The starting design is an 80-residue helical minibinder that lays its first and third helices against D-alanine--poly(phosphoribitol) ligase subunit 2 from Pseudomonadota. All the structures and binding effects described here are computed, and none has been measured.

The target sequence: MTDTKAQLRNYIQDNFIMGAAAAKFSDADSFMEHAILDSTGFLELITYLEESFGIAVGDEEMIPENLDSIDNLVAFIGRKRAA

The starting binder: SRFRRALRRFRAVLMRILREFRRRRGRRREPVSERDRRELARIFAEMEREASSAEDRRLLEHFGALRRSFIAAVDRYAAQ

Predicted structure:
Amino acid sequence: MTDTKAQLRNYIQDNFIMGAAAAKFSDADSFMEHAILDSTGFLELITYLEESFGIAVGDEEMIPENLDSIDNLVAFIGRKRAA
Amino acid sequence: SRFRRALRRFRAVLMRILREFRRRRGRRREPVSERDRRELARIFAEMEREASSAEDRRLLEHFGALRRSFIAAVDRYAAQ
């Protein structure tokens, strides 16, 4: 089954995590706490979300509560698609 | 609101800097320019003046931290 979560895991792994480290990373883990993203990666992630999922990330929505883990991202994308 | 408009301009400057940073990946990396630093500072000061709600203050804190860490990250890559 193809789903948003699998797509996001692949993007994060492909762009920000070296191979074997992916086995340690969980969907609930904070990207910033685990040093997966720095601020440049955070902004690149926003570009990826807009291009790949066809959503607009509003200025007020660029906050860790929406974007700082796979689980946060899945919930955020779900909210944007339901709107 | 004037806060929201300033925030939008702040985001636009960050994204412009990021785009240039990405285009130079693997070549000559440069720190955030003095002009861009001053522009970010000027807009952030405007955001500080215009912040009026609890939500505005939360966003101000988040974007203040983002500004500092983004500049530090770009500068760090340029020093490598």
């Amino acid at each position: 089954m193809t789903d948003t979560k699998a797509q996001l895991r692949n993007y994060i792994q492909d762009n920000f995590i070296m191979g074997a480290a992916a086995a340690k990373f969980s969907d609930a883990d904070s990207f910033m706490e685990h040093a997966i993203l720095d601020s440049t990666g955070f902004l690149e992630l926003i570009t990826y979300l807009e291009e790949s999922f066809g959503i607009a990330v509003g200025d007020e929505e660029m906050i860790p509560e929406n974007l700082d883990s796979i689980d946060n991202l899945v919930a955020f994308i779900g909210r944007k698609r339901a709107a | 609101s004037r806060f929201r408009r300033a925030l939008r301009r702040f985001r636009a400057v960050l994204m412009r800097i990021l785009r240039e940073f990405r285009r130079r990946r693997g070549r000559r990396r440069e720190p955030v320019s003095e002009r861009d630093r001053r522009e970010l500072a000027r807009i952030f000061a405007e955001m500080e003046r215009e912040a009026s709600s609890a939500e505005d203050r939360r966003l101000l804190e988040h974007f203040g931290a983002l500004r500092r860490s983004f500049i530090a990250a770009v500068d760090r890559y340029a020093a490598q």

From helix 1, the binder's Arg4, Arg8 and Arg11 reach an acidic patch formed by target Glu50, Asp59 and Glu60, while its Met15 and Leu18 rest against target Leu43. Helix 3 runs from target Ile63 and Pro64, past Ser39, to Asp38. This design is our first parent sequence. Each mutant is made from the parent sequence and compared with it, and takes its place only by improving on it.

We begin with Leu7Tyr/Ser69Ala, a far poorer predicted binder. In the parent sequence, Leu7 lies against target Asp59 and Ser69 hydrogen-bonds to target Ser39, whereas the mutant cannot be placed with confidence. Alanine has no hydroxyl to make that bond, and tyrosine may be too bulky for the leucine's space, so either could be responsible.

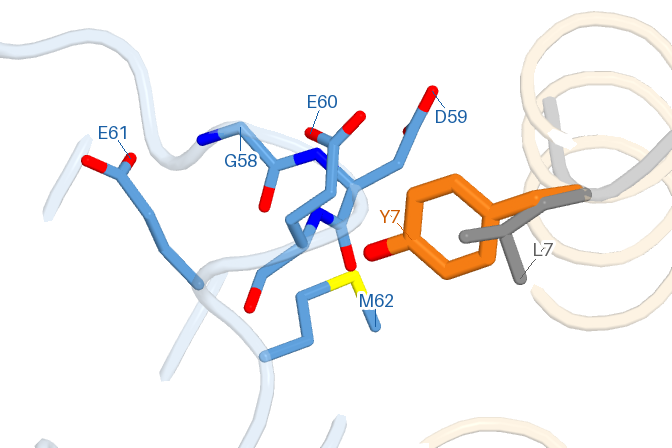
Leu7Tyr overlaid on the parent pose near target Asp59 and Glu60, with the old side chain gray, the new one orange and target residues blue. These views use one predicted model apiece and draw its polar contacts as dashes; a bond that most other predictions lack is treated as absent in the text.

Met15Glu/Ser69Asp is a far better predicted binder. Binder position 15 gives up its packing on target Leu43 and Ile46, and Leu18 loses touch with target Glu44. Asp69, however, keeps the hydrogen bond to target Ser39, adds one to its backbone and nestles against it, while binder Ala73 and Tyr77 settle onto target Asp38. Ser39 lies at the start of a target helix, where exposed backbone NH groups often welcome a carboxylate. That is a plausible source of the gain, though the mutations are not tested apart. Both enter the parent sequence.

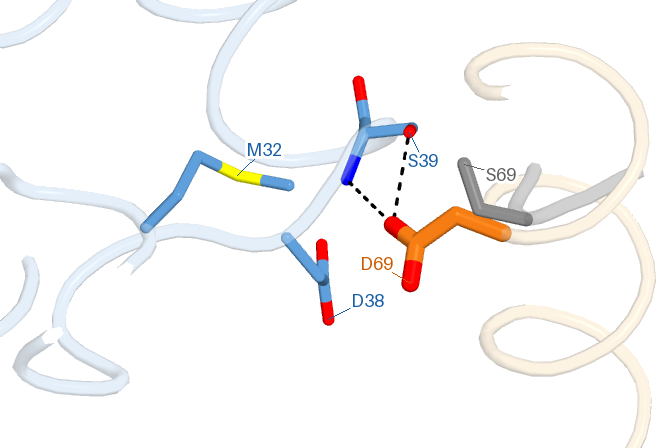
Ser69Asp beside target Met32, Asp38 and Ser39.

With His62Leu/Tyr77Arg, we get a much poorer predicted binder. His62 sits against target Ile63 and Pro64, but leucine only grazes Ile63. Arg77 trades the tyrosine's hydrogen bond and packing at target Asp38 for a salt bridge there and a hydrogen bond to target Thr40. Elsewhere, binder Phe63 gains contact with target Asp59, but Arg8 loses its salt bridge to that residue and Asp69 loses its hydrogen bonds to target Ser39. The losses seem to outweigh the gains.

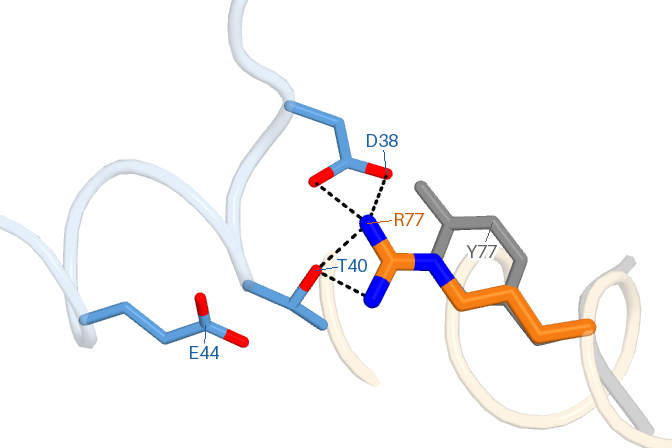
Tyr77Arg with target Asp38, Thr40 and Glu44.

Next comes Leu7Asn/Phe70Asp, also a far poorer predicted binder, with no reliable placement on the target. Leu7 had leaned on target Asp59, and Phe70 had covered target Ser39, Thr40 and Leu43. Both replacements are polar, and aspartate would put a charge beside the target's leucine, so lost hydrophobic packing is a reasonable explanation.

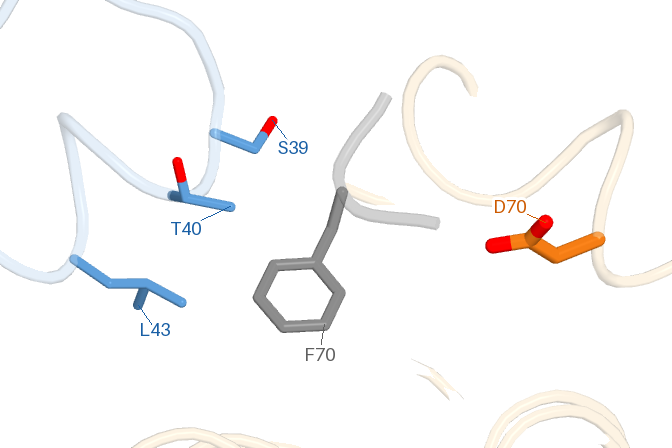
Phe70Asp superimposed on the parent pose, with target Ser39, Thr40 and Leu43.

Leu14Val/Glu55Gln yields a much poorer predicted binder, and its position on the target is uncertain. The contacts do not explain this, since Leu14 only brushes target Leu43 and Glu55 hardly reaches target Glu60. Valine is less comfortable in a helix than leucine, so the effect might arise within the binder's own fold.

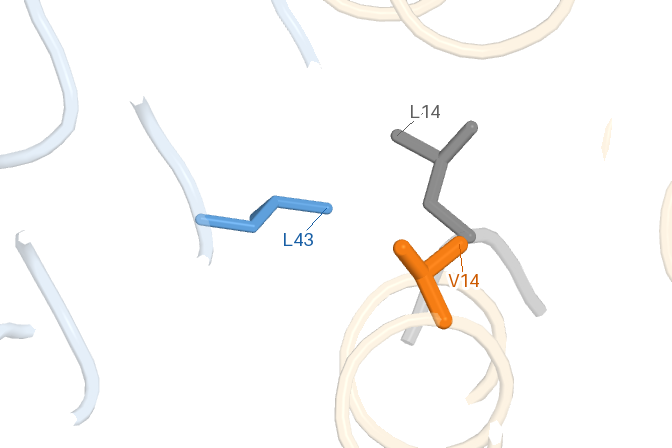
Leu14Val next to target Leu43.

Phe70Tyr/Ala73Gly is a far poorer predicted binder, for which no convincing complex emerges. Tyrosine adds a hydroxyl to the ring that lay over target Ser39, Thr40 and Leu43, and glycine removes the methyl group that touched target Asp38. Burying a hydroxyl could be costly, as could loosening helix 3 with a flexible glycine.

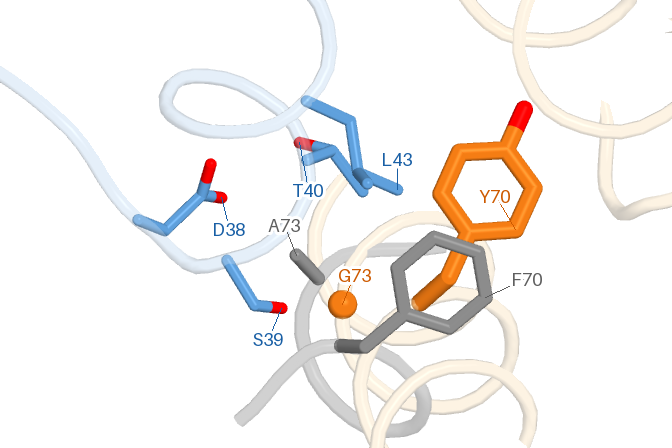
Phe70Tyr and Ala73Gly with target Asp38, Ser39, Thr40 and Leu43.

The pair Phe63Tyr/Ala73Val also makes a much poorer predicted binder. In the parent sequence, Phe63 rests on target Met62 and Ala73 on target Asp38. The mutant has no trustworthy pose, so we can only infer that the methionine prefers a wholly nonpolar ring, or that a branched valine crowds a spot where alanine fits.

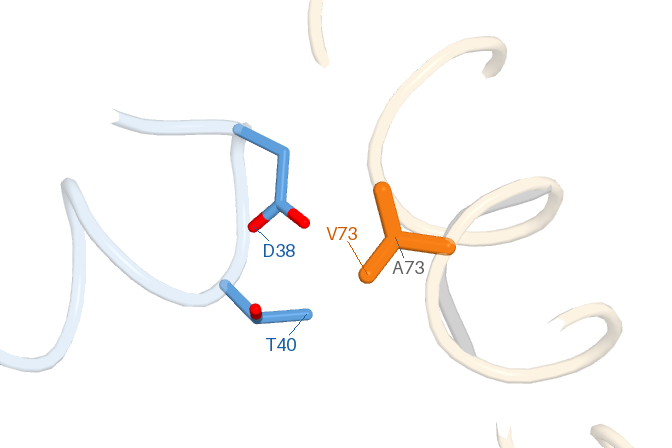
Ala73Val laid onto the parent pose beside target Asp38 and Thr40.

On helix 1, Arg8Tyr/Arg11Gln gives a far poorer predicted binder. Arg8 normally forms a salt bridge with target Asp59. Arg11 pairs with target Glu50 and Asp59, hydrogen-bonds to the backbone of target Val57 and lies against target Met62. With both positions neutral, no dependable binding mode appears, probably because the acidic patch has lost its complementary charges.

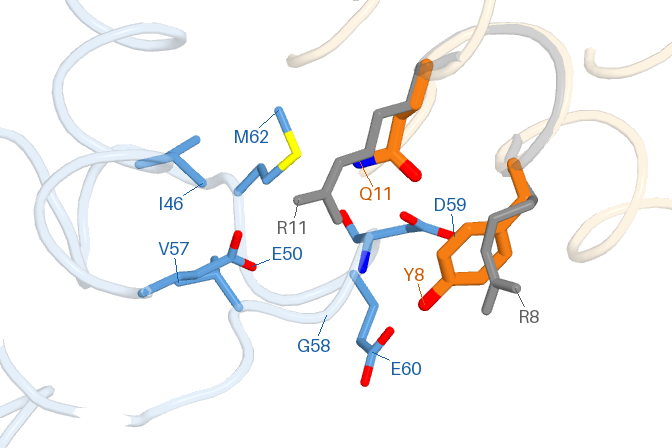
Arg8Tyr and Arg11Gln overlaid on the parent pose, facing target Glu50, Val57, Asp59 and Met62.

Val74Trp/Tyr77Ala comes out as a much poorer predicted binder and cannot be confidently positioned. Val74 only skims target Thr40, and a large tryptophan may not fit in its place. Alanine, meanwhile, cannot supply the hydrogen bond and ring packing that Tyr77 offers target Asp38.

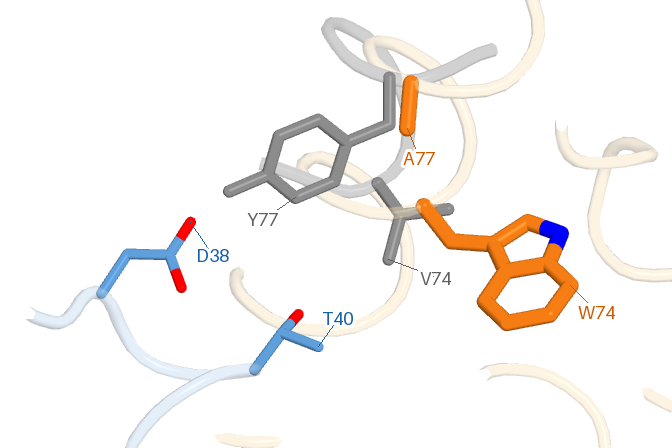
Val74Trp and Tyr77Ala near target Asp38 and Thr40.

What about Arg8Lys/Ala73Lys? It is a far poorer predicted binder, with an unresolved pose. Position 8 had salt-bridged to target Asp59 and position 73 had touched target Asp38, so lysines look sensible on charge alone. Shape may matter more here: lysine lacks arginine's broad hydrogen-bonding group, and it needs much more room than alanine.

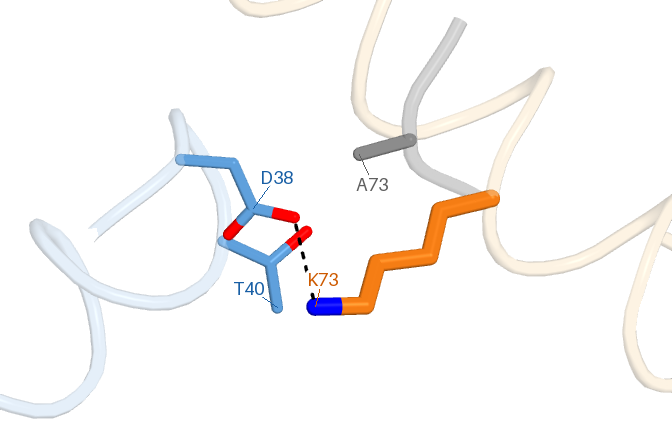
Ala73Lys alongside target Asp38 and Thr40.

From Arg22Ile/Arg76Gly we obtain a much poorer predicted binder. These arginines form salt bridges with target Glu44 and Asp38 respectively, and the mutant finds no clear seat on the target. The cause could be weaker attraction to an acidic surface, lost packing on target Glu44, or a glycine destabilizing helix 3.

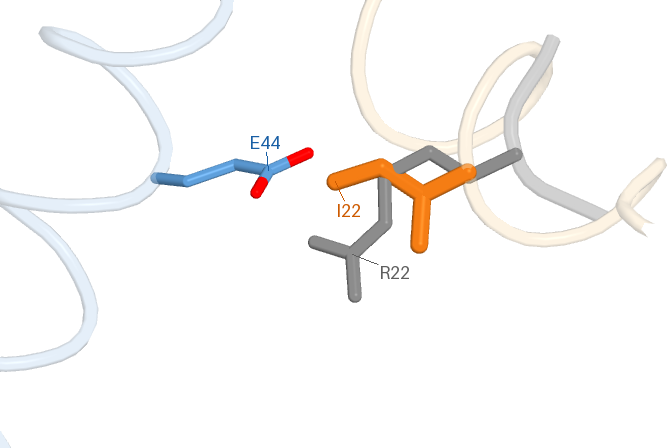
Arg22Ile placed on the parent pose next to target Glu44.

Arg4Tyr/His62Lys proves a far poorer predicted binder, again without a credible pose. In the current parent sequence Arg4 scarcely meets target Glu60, while His62 fits against target Ile63 and Pro64. A flexible lysine may be a poor substitute for that compact ring, although the mutation at position 4 could contribute.

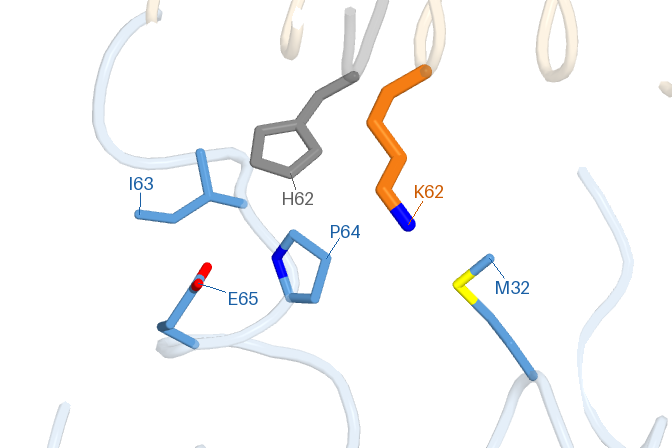
His62Lys with target Met32, Ile63, Pro64 and Glu65.

Leu7Asn/Asp69Tyr is a much poorer predicted binder, and it sits on the target differently. Asn7 does not maintain the leucine's contact with target Asp59. Tyr69 abandons the aspartate's hydrogen bonds to target Ser39 and lies among target Phe42, Met62, Ile63, Pro64 and Leu67. Extensive packing by one residue need not mean a better interface when the whole binder has moved.

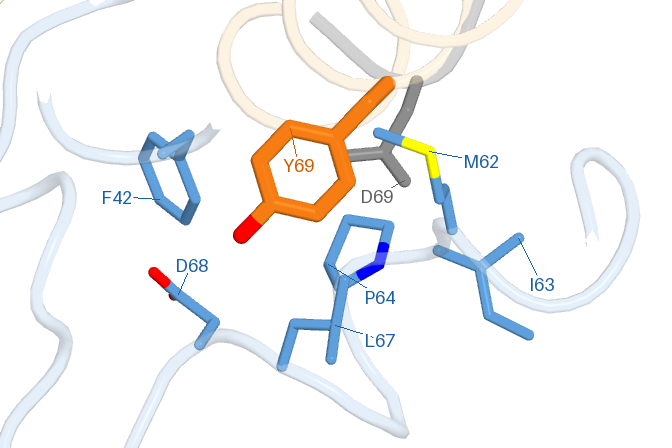
Asp69Tyr, with the old binder laid onto the new pose, among target Phe42, Met62, Ile63, Pro64 and Leu67.

Arg58Tyr/Leu66Phe is a better predicted binder. Arg58 had no lasting contact, whereas Tyr58 rests on target Ile63 and hydrogen-bonds to target Glu65. Phe66 retains the leucine's backbone hydrogen bond and packing with target Ser39 and extends to target Phe42 and Leu43, a hydrophobic surface that should suit an aromatic ring. Binder His62 also gains a hydrogen bond to the backbone of target Met62. Either mutation could account for the improvement, and both join the parent sequence.

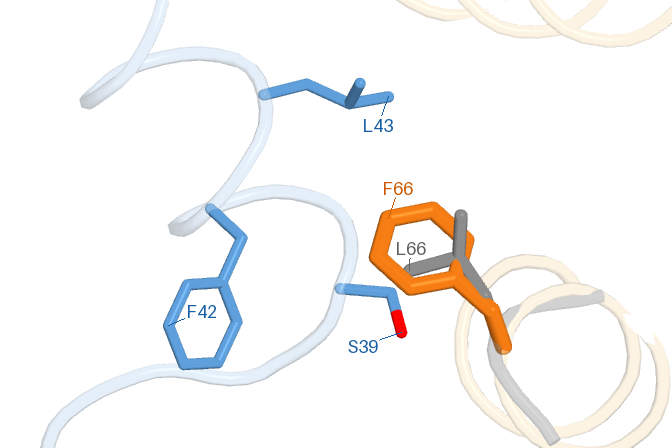
Leu66Phe against target Ser39, Phe42 and Leu43.

Against this new parent sequence, Arg8Gln/Arg76Ile is a far poorer predicted binder whose placement is in doubt. Neither replacement can keep its salt bridge, from position 8 to target Asp59 or from position 76 to target Asp38. Tyrosine, lysine and now glutamine at position 8 have all accompanied large losses, which suggests that the arginine matters, though it has never changed alone.

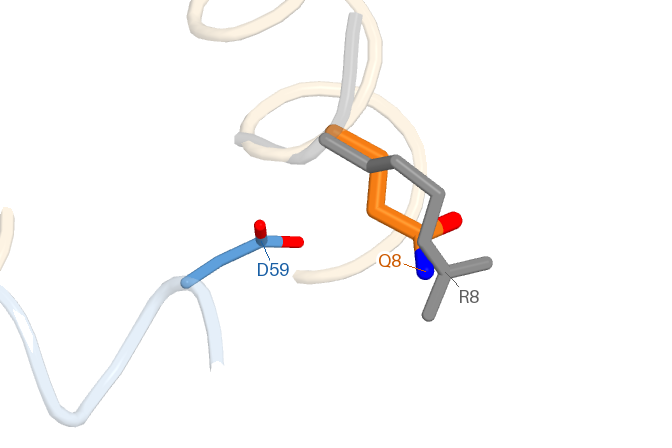
Arg8Gln superimposed on the parent pose near target Asp59.

Ala12Arg/Tyr77Arg leaves predicted binding about the same, so the parent sequence stays. Position 12 makes no consistent contact as either residue. Arg77 leaves the tyrosine's partner, target Asp38, for a hydrogen bond to target Thr40 and a salt bridge with target Glu44. Binder Arg22 gains packing on that glutamate, and binder Asp69 is no longer close to the like charge of target Asp38. Since Tyr77Arg is tolerated here, His62Leu becomes the likelier cause of the earlier loss, though the backgrounds differ.

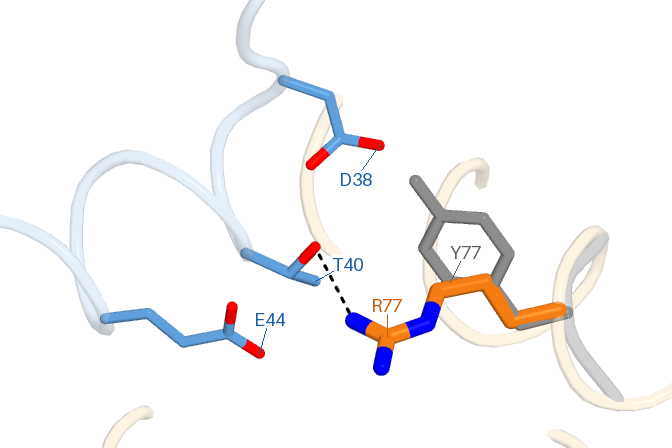
Tyr77Arg shown with target Asp38, Thr40 and Glu44.

Tyr58Arg/Arg76Tyr makes a roughly equivalent predicted binder and is not carried forward. Position 58 loses its contacts with target Ile63 and Glu65, and position 76 loses its salt bridge with target Asp38, while binder Arg22 gains packing on target Glu44. The lost contacts appear dispensable here, which points to Phe66 as the likelier source of the earlier gain. It also suggests that the mutants containing Arg76Gly and Arg76Ile suffered from something beyond that missing salt bridge.

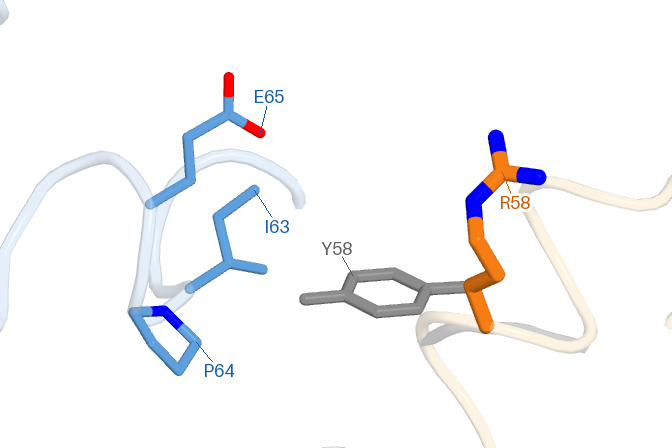
Tyr58Arg beside target Ile63, Pro64 and Glu65.

The best design is therefore Met15Glu/Arg58Tyr/Leu66Phe/Ser69Asp, a far better predicted binder than the starting design, with a confidently modelled interface.

Its sequence: SRFRRALRRFRAVLERILREFRRRRGRRREPVSERDRRELARIFAEMEREASSAEDRYLLEHFGAFRRDFIAAVDRYAAQ

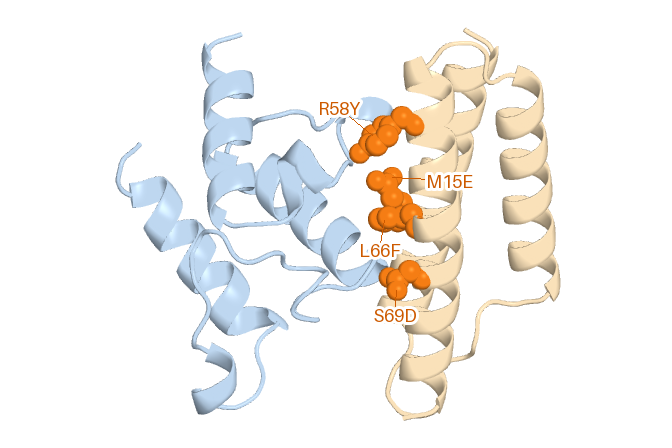
The whole final complex, with the target pale blue, the binder pale orange and the side chains that differ from the start as orange spheres.

So what does this target want from a binder? On helix 3, the predictions favor a small hydrogen-bond acceptor, Asp69, at target Ser39, flanked by the nonpolar rings of Phe66 and Phe70 over target Phe42 and Leu43. They also favor keeping Phe63 on target Met62, His62 against target Ile63 and Pro64, and a small alanine at position 73 beside target Asp38. On helix 1, they favor arginines at positions 8 and 11 facing the acidic patch around target Asp59, with Leu7 packed alongside. Binder positions 58, 76 and 77 appear more flexible in what they accept.

Because the mutations come in pairs, these individual preferences remain inferences. Taken together, the predictions argue against neutralizing the helix 1 arginines, adding polar groups at binder positions 63 and 70, replacing the His62 ring, or putting glycine or bulk at position 73. They favor a binder that meets the target's acidic patch with arginine, covers its hydrophobic surface with aromatic rings and offers a carboxylate to the start of its helix at Ser39.